# Designing a minibinder against bacterial GTP cyclohydrolase 1

Target, GTP cyclohydrolase 1: MPDAAAMANAVRDFLRAAGLPLTDENLVNTPDRVTQAWMSEFLDGYQRTPEEVLGKTYPAPPHSAGELVVVTDLRFHSMCPHHLLPFEGRAHVAYVPGKRVVGFGRMAALVDCFAHRLILQEELARQVASSLARVLGSPATACIIEAKQSCLRLRGDQQRDAITHSEAYEGRLRKDGALRRELWARLGMPR

Starting binder and first reference: MSERDEDVAELMRRAEVMMIRIYTNLVPKMSPEQRREFFEATARMVNVFARALGPNDPDPPEYTEEDMKESFEDFIKHNPGYDEYLRRR

Computed backbone of the complex, before any changes:
């Protein structure tokens, strides 16, 4: 179980150091509400492993060798450790089956496992791709993140709608430009 | 939009407003020593979260006061429109 007391104390120390009057009626519940929201919606990924969230895996069919499996538009929310600002986006996850495959529905859980941590967008992509490769024994994996970062949304009109991209590749997808091009074609993203 | 999606959206909005208020209204009023103490407390909070919540991340990043200070300075430099953003929220 997470140490909720240590987290709540850390939030209080942070808010006190910010100079917030924690006895103020408008602020008295803020530390508890922030802590509860963070623990339940933004940080529950720390309590999970990629093995657990991918669940039951199955031997890959013999005819699946070399074929990309792509799951697109997996929505997520997360929180940046530098600004403690939430961000949201979409993840696109791909792999070439090696020894094992997993149900398509488990990819959202894999993304949430890492997104629900204090994590940078680039590391989220890396953790999804690398854990997928390891757990499934896949010779090639990818994770592509499209996100709206709060810091970019606050830069005024020209930057308000900016989308940041992060890409992580493992195995053949790291080395094989043709395979990466096939992935991007399936995503339908302008490149 | 589902009820869960609406709840998460509200939590995100409240977290954004709180953090932006701290950065725009409170940190600028701090002395250099108060700012250093604030960024130290911020780094400790982030590090506590990563370590208190679970052993399943065996090598979480360790954030420092300087990391938080640099991130704040970058945020302020590149976000001149945050008061308009808060009014929309």
């Amino acid at each position: 179980m997470p140490d909720a007391a240590a987290m709540a104390n850390a939030v209080r120390d942070f808010l006190r150091a910010a100079g917030l009057p924690l006895t103020d009626e408008n602020l008295v519940n803020t530390p508890d509400r922030v802590t509860q929201a963070w623990m339940s919606e933004f940080l529950d990924g720390y309590q999970r492993t990629p093995e657990e969230v991918l669940g039951k895996t199955y031997p890959a069919p013999p005819h699946s060798a070399g074929e990309l499996v792509v799951v697109t538009d997996l929505r997520f929310h997360s929180m940046c450790p530098h600004h403690l600002l939430p961000f949201e986006g979409r993840a696109h996850v791909a792999y070439v089956p090696g020894k094992r495959v997993v149900g398509f529905g488990r990819m959202a859980a894999l993304v949430d496992c890492f997104a629900h941590r204090l994590i940078l967008q680039e590391e989220l992509a890396r953790q999804v791709a690398s854990s997928l490769a390891r757990v499934l024994g896949s010779p090639a994996t990818a994770c592509i993140i499209e996100a709206k970062q709060s810091c970019l949304r606050l830069r005024g009109d020209q930057q308000r709608d900016a989308i940041t991209h992060s890409e992580a590749y493992e195995g053949r997808l790291r080395k094989d430009g043709a395979l990466r091009r096939e992935l991007w074609a399936r995503l339908g993203m302008p490149r | 939009m589902s009820e869960r999606d609406e709840d998460v959206a509200e939590l995100m909005r409240r977290a954004e407003v709180m953090m932006i208020r701290i950065y725009t209204n409170l940190v600028p009023k701090m002395s250099p020593e108060q700012r250093r103490e604030f960024f130290e407390a911020t780094a400790r909070m982030v590090n506590v979260f990563a370590r208190a919540l679970g052993p399943n991340d065996p090598d979480p990043p360790e954030y420092t006061e300087e990391d938080m200070k640099e991130s704040f300075e970058d945020f302020i430099k590149h976000n001149p429109g945050y008061d308009e953003y808060l009014r929309r929220r």

All structures and outcomes here come from computation and interface scoring, not from experiment.

## Helix 2 and its surroundings

Problem: How does the binder fare with A41->L/G54->H/F75->E/R89->Q?

Solution: It is far inferior by the score, with no reliable pose. Binder F75, in helix 3, had packed on target H83 and L85, which a charged glutamate probably suits poorly. The other residues had little or no contact, though any of the mutations could contribute.

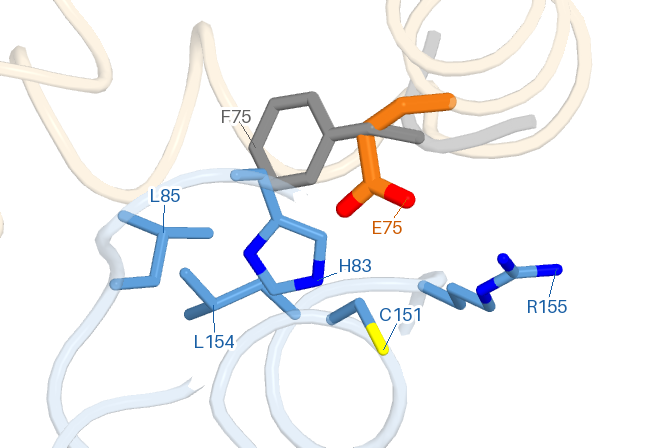
F75->E beside target H83 and L85, with the old side chain gray, the new one orange and target residues blue. These views use one predicted model apiece and draw its polar contacts as dashes; only those that persist from model to model count as bonds in the text.

Problem: What follows from E16->G/F49->L, in helices 1 and 2?

Solution: A large predicted loss, leaving the pose uncertain. Binder F49 had nestled among target M7, V11, W38, L43 and L118, a hydrophobic pocket that leucine may underfill. Glycine also removes the side chain that met target P86 and may loosen helix 1.

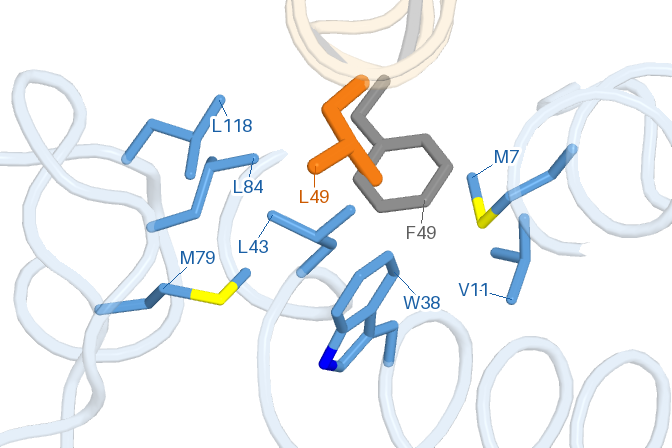
F49->L among target M7, V11, W38 and L43.

Problem: What about A52->Q/Y82->F, in helices 2 and 4?

Solution: This design comes out ahead in the prediction and becomes the reference. Where alanine only grazed the target, Q52 reaches target D3 and M7 and hydrogen-bonds to the D3 backbone. Binder F82 makes no lasting contact, so glutamine is the likelier contributor.

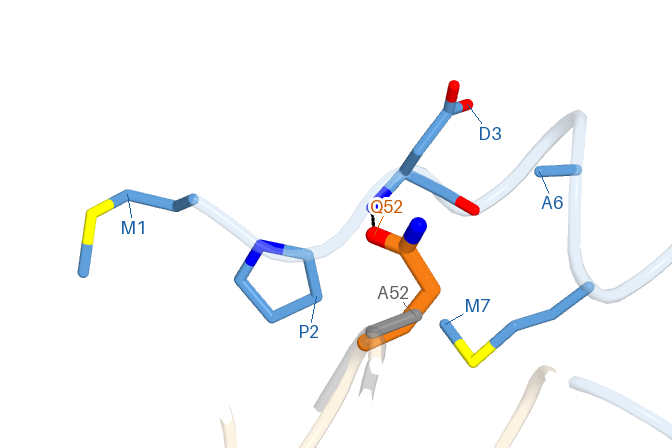
A52->Q near target D3 and M7.

Problem: How does L11->S/E16->M/F38->T/A50->F, across helices 1 and 2, compare?

Solution: It falls far behind in the prediction and finds no dependable pose. Binder F38 had covered target F14, A17 and A18, and binder L11 had met target A37. Small polar replacements plausibly expose these nonpolar surfaces, though the four effects cannot be separated.

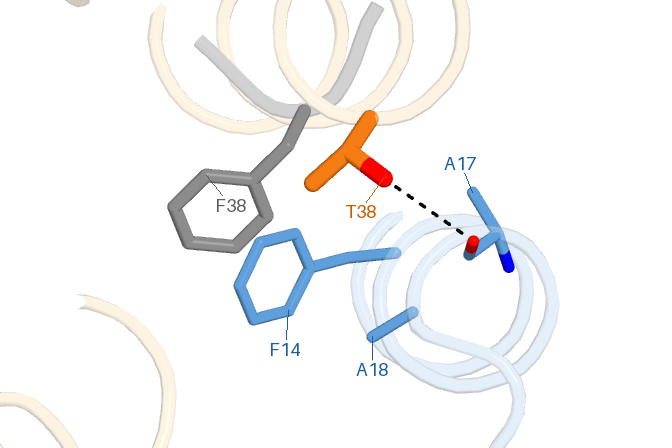
F38->T facing target F14, A17 and A18.

Problem: What does M45->K/L53->I do in helix 2?

Solution: It brings a large predicted loss, with no trustworthy pose. Lysine puts a charge where binder M45 lay among target A10, V11, F14, W38 and L84. Isoleucine, branched near the backbone, may also fit less well where binder L53 met target P2, M7, L43 and Y46.

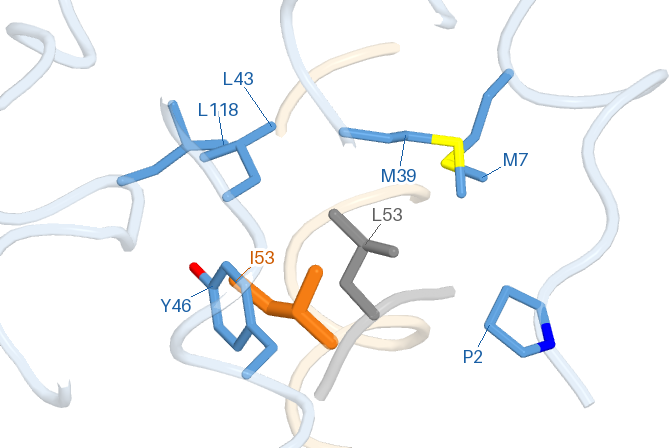
L53->I, laid onto the earlier design's pose, near target M7, L43 and Y46.

Problem: And A50->L/G54->A, in helix 2 and the following loop?

Solution: The design is superior by the score, and both mutations carry forward. Two marginal contacts fill out: binder L50 packs against target Y46 and L118, and binder A54 against Y46. Covering more of this nonpolar surface probably explains the gain.

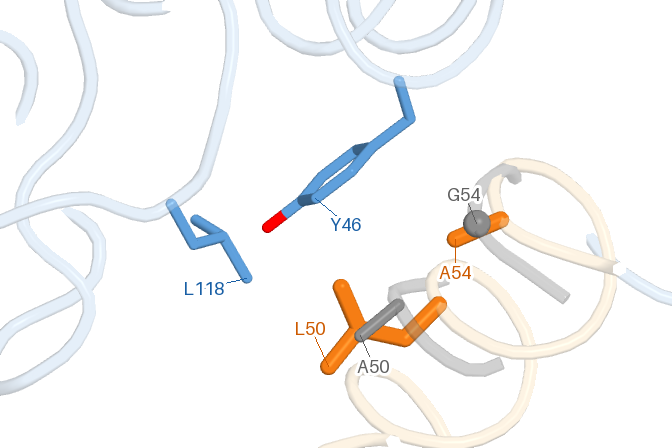
A50->L/G54->A beside target Y46 and L118.

## The faces of helices 1 and 2

Problem: How does E16->N/T42->Y/F49->Y/F82->V fare?

Solution: It is inferior by the score. In the current reference, binder E16 hydrogen-bonds to target S150 and forms a salt bridge with R153; the shorter, neutral asparagine loses both. Binder Y49 gains a hydrogen bond to target T35, and Y42 gains one to the target H83 backbone, but binder Y23 loses its own bond there. The new bonds apparently fail to compensate.

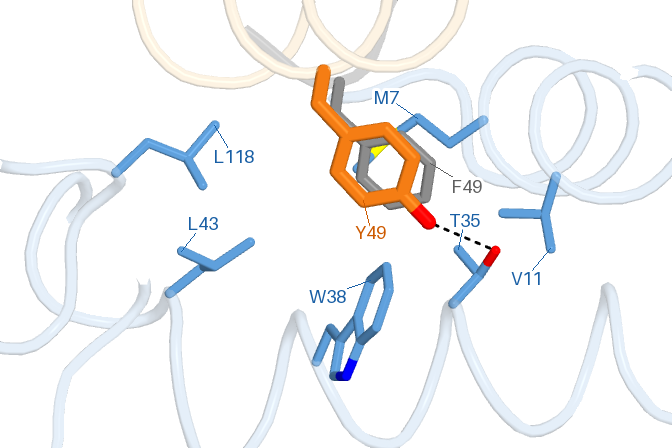
F49->Y near target V11, T35 and W38.

Problem: What comes of V8->N/I22->M in helix 1?

Solution: A predicted loss. Binder N8 trades valine's packing on target E41 and H77 for contact with A37 and a hydrogen bond to S40. Binder M22 keeps target F14 and A18 but loses L20. Either loss of packing could be responsible.

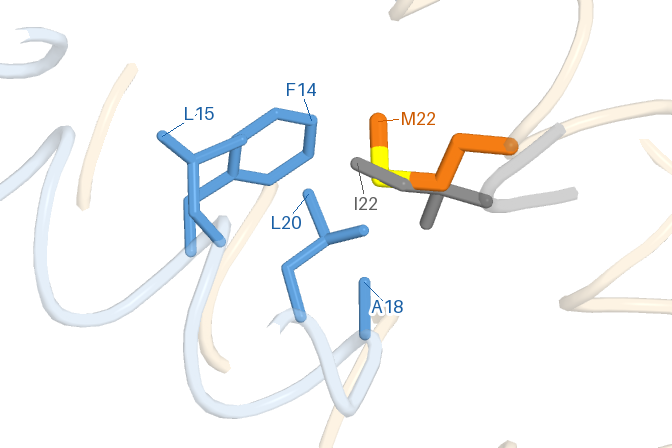
I22->M beside target F14, A18 and L20.

Problem: Where does E37->M/A41->G/L50->H/Y63->F stand?

Solution: Far behind in the prediction, without a credible pose. Polar histidine may suit target Y46 and L118 less well than leucine, and glycine may destabilize helix 2. Binder E37 had only brushed target A17, and Y63 had rested on target P81. No single cause is isolated.

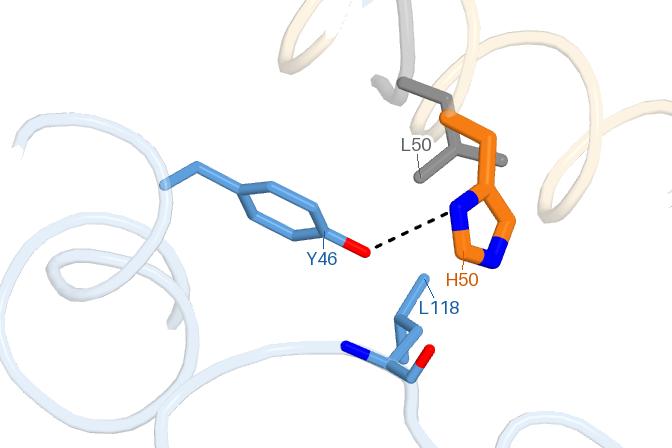
L50->H facing target Y46 and L118.

## Around the helix 1–2 turn and the far end of helix 2

Problem: What is the effect of L26->Q/M30->L/L53->M/F82->W?

Solution: A predicted gain, making this the reference. Binder Q26 still packs on target A18 and L20 and adds a hydrogen bond to the A18 backbone. Flexible M53 keeps leucine's contacts and adds packing on target Q47. Binder L30 and W82 make less contact than their predecessors, so positions 26 and 53 seem the likelier sources.

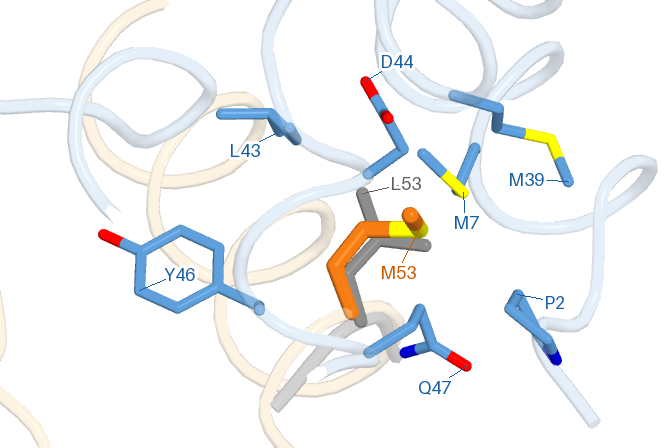
L53->M among target M39, L43, Y46 and Q47.

Problem: How does M45->I/M53->Y compare?

Solution: It is far inferior by the score. Binder Y53 keeps only target P2 and Y46, losing M7, M39, L43 and Q47, including the hydrogen bond. Binder I45 actually adds target W38 and L84, so a poor fit of the rigid ring at 53 is the more plausible cause.

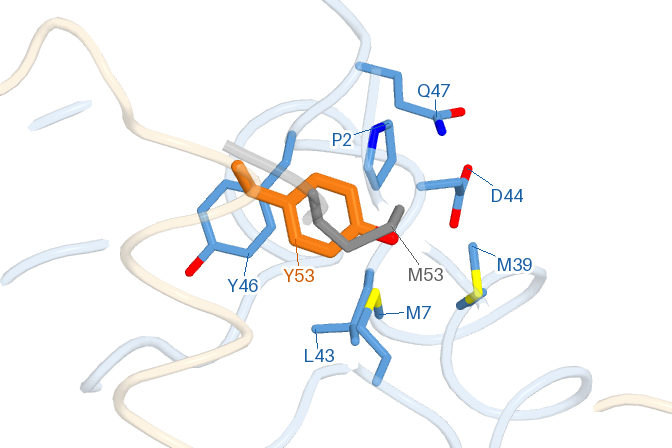
M53->Y near target P2, L43 and Y46.

Problem: What happens with D5->R/F38->Y?

Solution: The design is about level in the prediction, so the reference stays. Binder Y38 covers target F14, A17 and A18 as phenylalanine did, suggesting that the ring is what matters. Reversing the charge at binder position 5 removes a salt bridge to target R75 at little apparent cost.

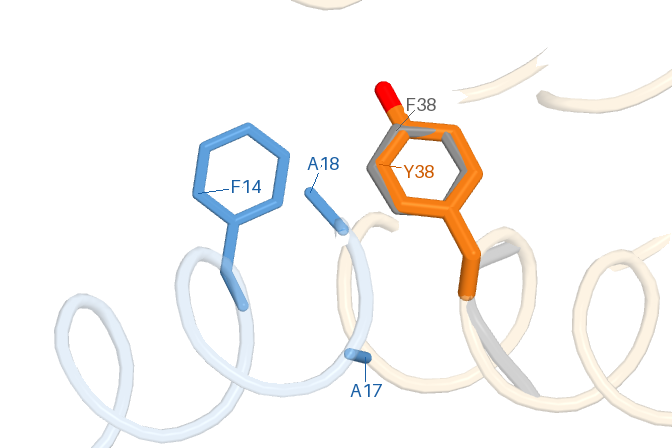
F38->Y against target F14, A17 and A18.

Problem: And M45->Y/V46->I, midway along helix 2?

Solution: The score is essentially unchanged, and neither mutation is kept. Binder Y45 gives up target A10, retains V11 and F14, and gains packing and a hydrogen bond with W38. Binder I46 meets target L84 as valine did. This region seems to have room for an aromatic ring.

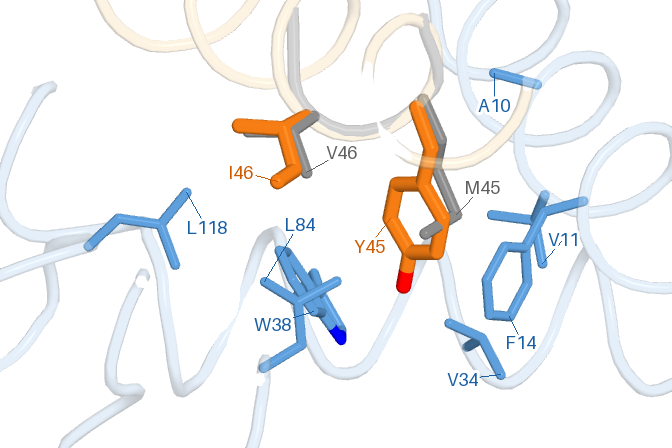
M45->Y/V46->I near target F14, W38 and L84.

Problem: What does L30->F/M53->Q bring?

Solution: A predicted loss. Binder F30 gains packing on target A18, but Q53 holds only Y46 of methionine's many partners. Glutamine is similar in length, so its polar tip probably suits target M7, M39 and L43 poorly.

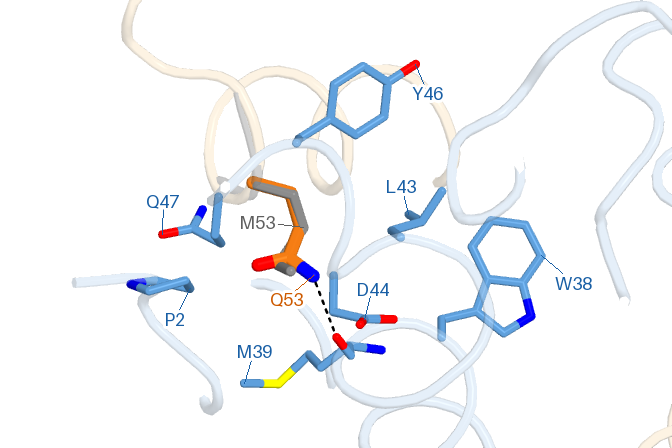
M53->Q near target M39, L43 and Y46.

## The contact with the target's N-terminal helix

Problem: How does D5->N/I22->Q/F38->M/F49->Y fare?

Solution: It comes out far behind in the prediction. Binder Q22 loses target L20, while M38 loses target F14 and A17, thinning the hydrophobic cover on that helix and the adjoining loop. Binder Y49 keeps its partners. N5 loses the bridge to target R75, but that seemed dispensable earlier, pointing toward positions 22 and 38.

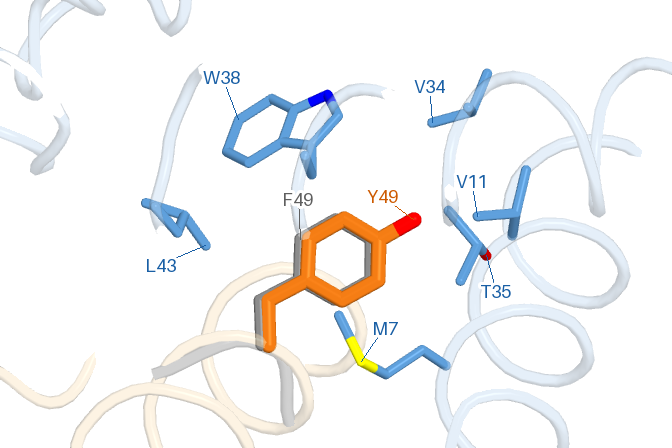
F49->Y among target M7, V11, W38 and L43.

Problem: What about V8->N/Q26->V in helix 1?

Solution: This design is inferior by the score. Binder V26 cannot make glutamine's hydrogen bond to the target A18 backbone and no longer reaches L20. Binder N8 only skims target H77, where valine packed. Asparagine at 8 has now accompanied two losses, though never alone.

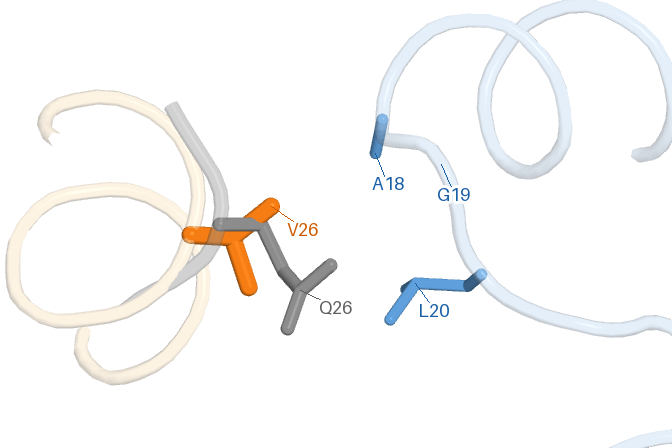
Q26->V beside target A18 and L20.

Problem: What results from Q52->N/Y85->F, in helices 2 and 4?

Solution: A near tie in the prediction, leaving the reference in place. Binder N52 preserves the packing on target P2, D3 and M7 and the bond to the D3 backbone, so either amide seems to serve. Binder F85 meets target L154 without needing tyrosine's hydroxyl.

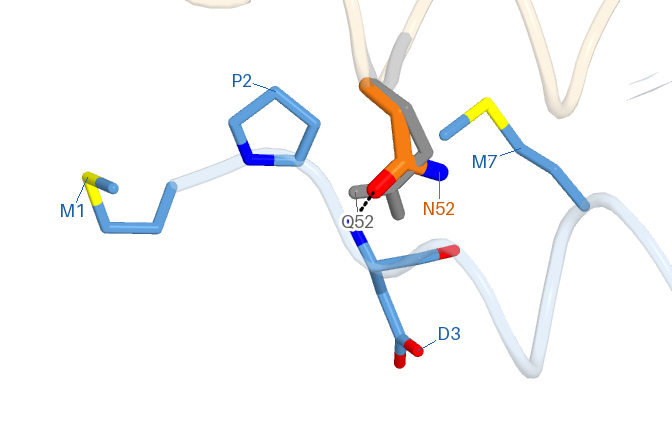
Q52->N near target P2, D3 and M7.

## The whole interface

The best design carries L26->Q/M30->L/A50->L/A52->Q/L53->M/G54->A/Y82->W. It is far superior to the start by the score, with a confidently predicted interface.

Final binder: MSERDEDVAELMRRAEVMMIRIYTNQVPKLSPEQRREFFEATARMVNVFLRQMAPNDPDPPEYTEEDMKESFEDFIKHNPGWDEYLRRR

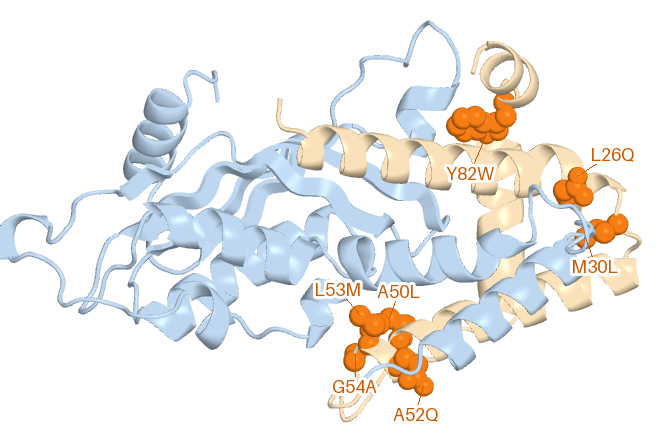
The final complex, with the target pale blue, the binder pale orange and side chains that differ from the start as orange spheres.

The predictions favor a hydrophobic face on helix 2: an aromatic ring at binder 38 over target F14, phenylalanine at 49 by target W38, leucine at 50 and alanine at 54 by target Y46, and methionine at 53 by target M39 and L43. Position 45 accepts methionine or tyrosine. Elsewhere they favor keeping binder V8, I22 and F75 on their packing partners.

Polar side chains are favored where they have a partner: binder Q26 at the target A18 backbone, an amide at 52 by the target D3 backbone, and binder E16 by target R153.

Since mutations came in groups, each preference is an inference. The predictions argue against charge at binder 45 or 75, glycine within the helices, smaller side chains at 38 or 49, and tyrosine or glutamine at 53.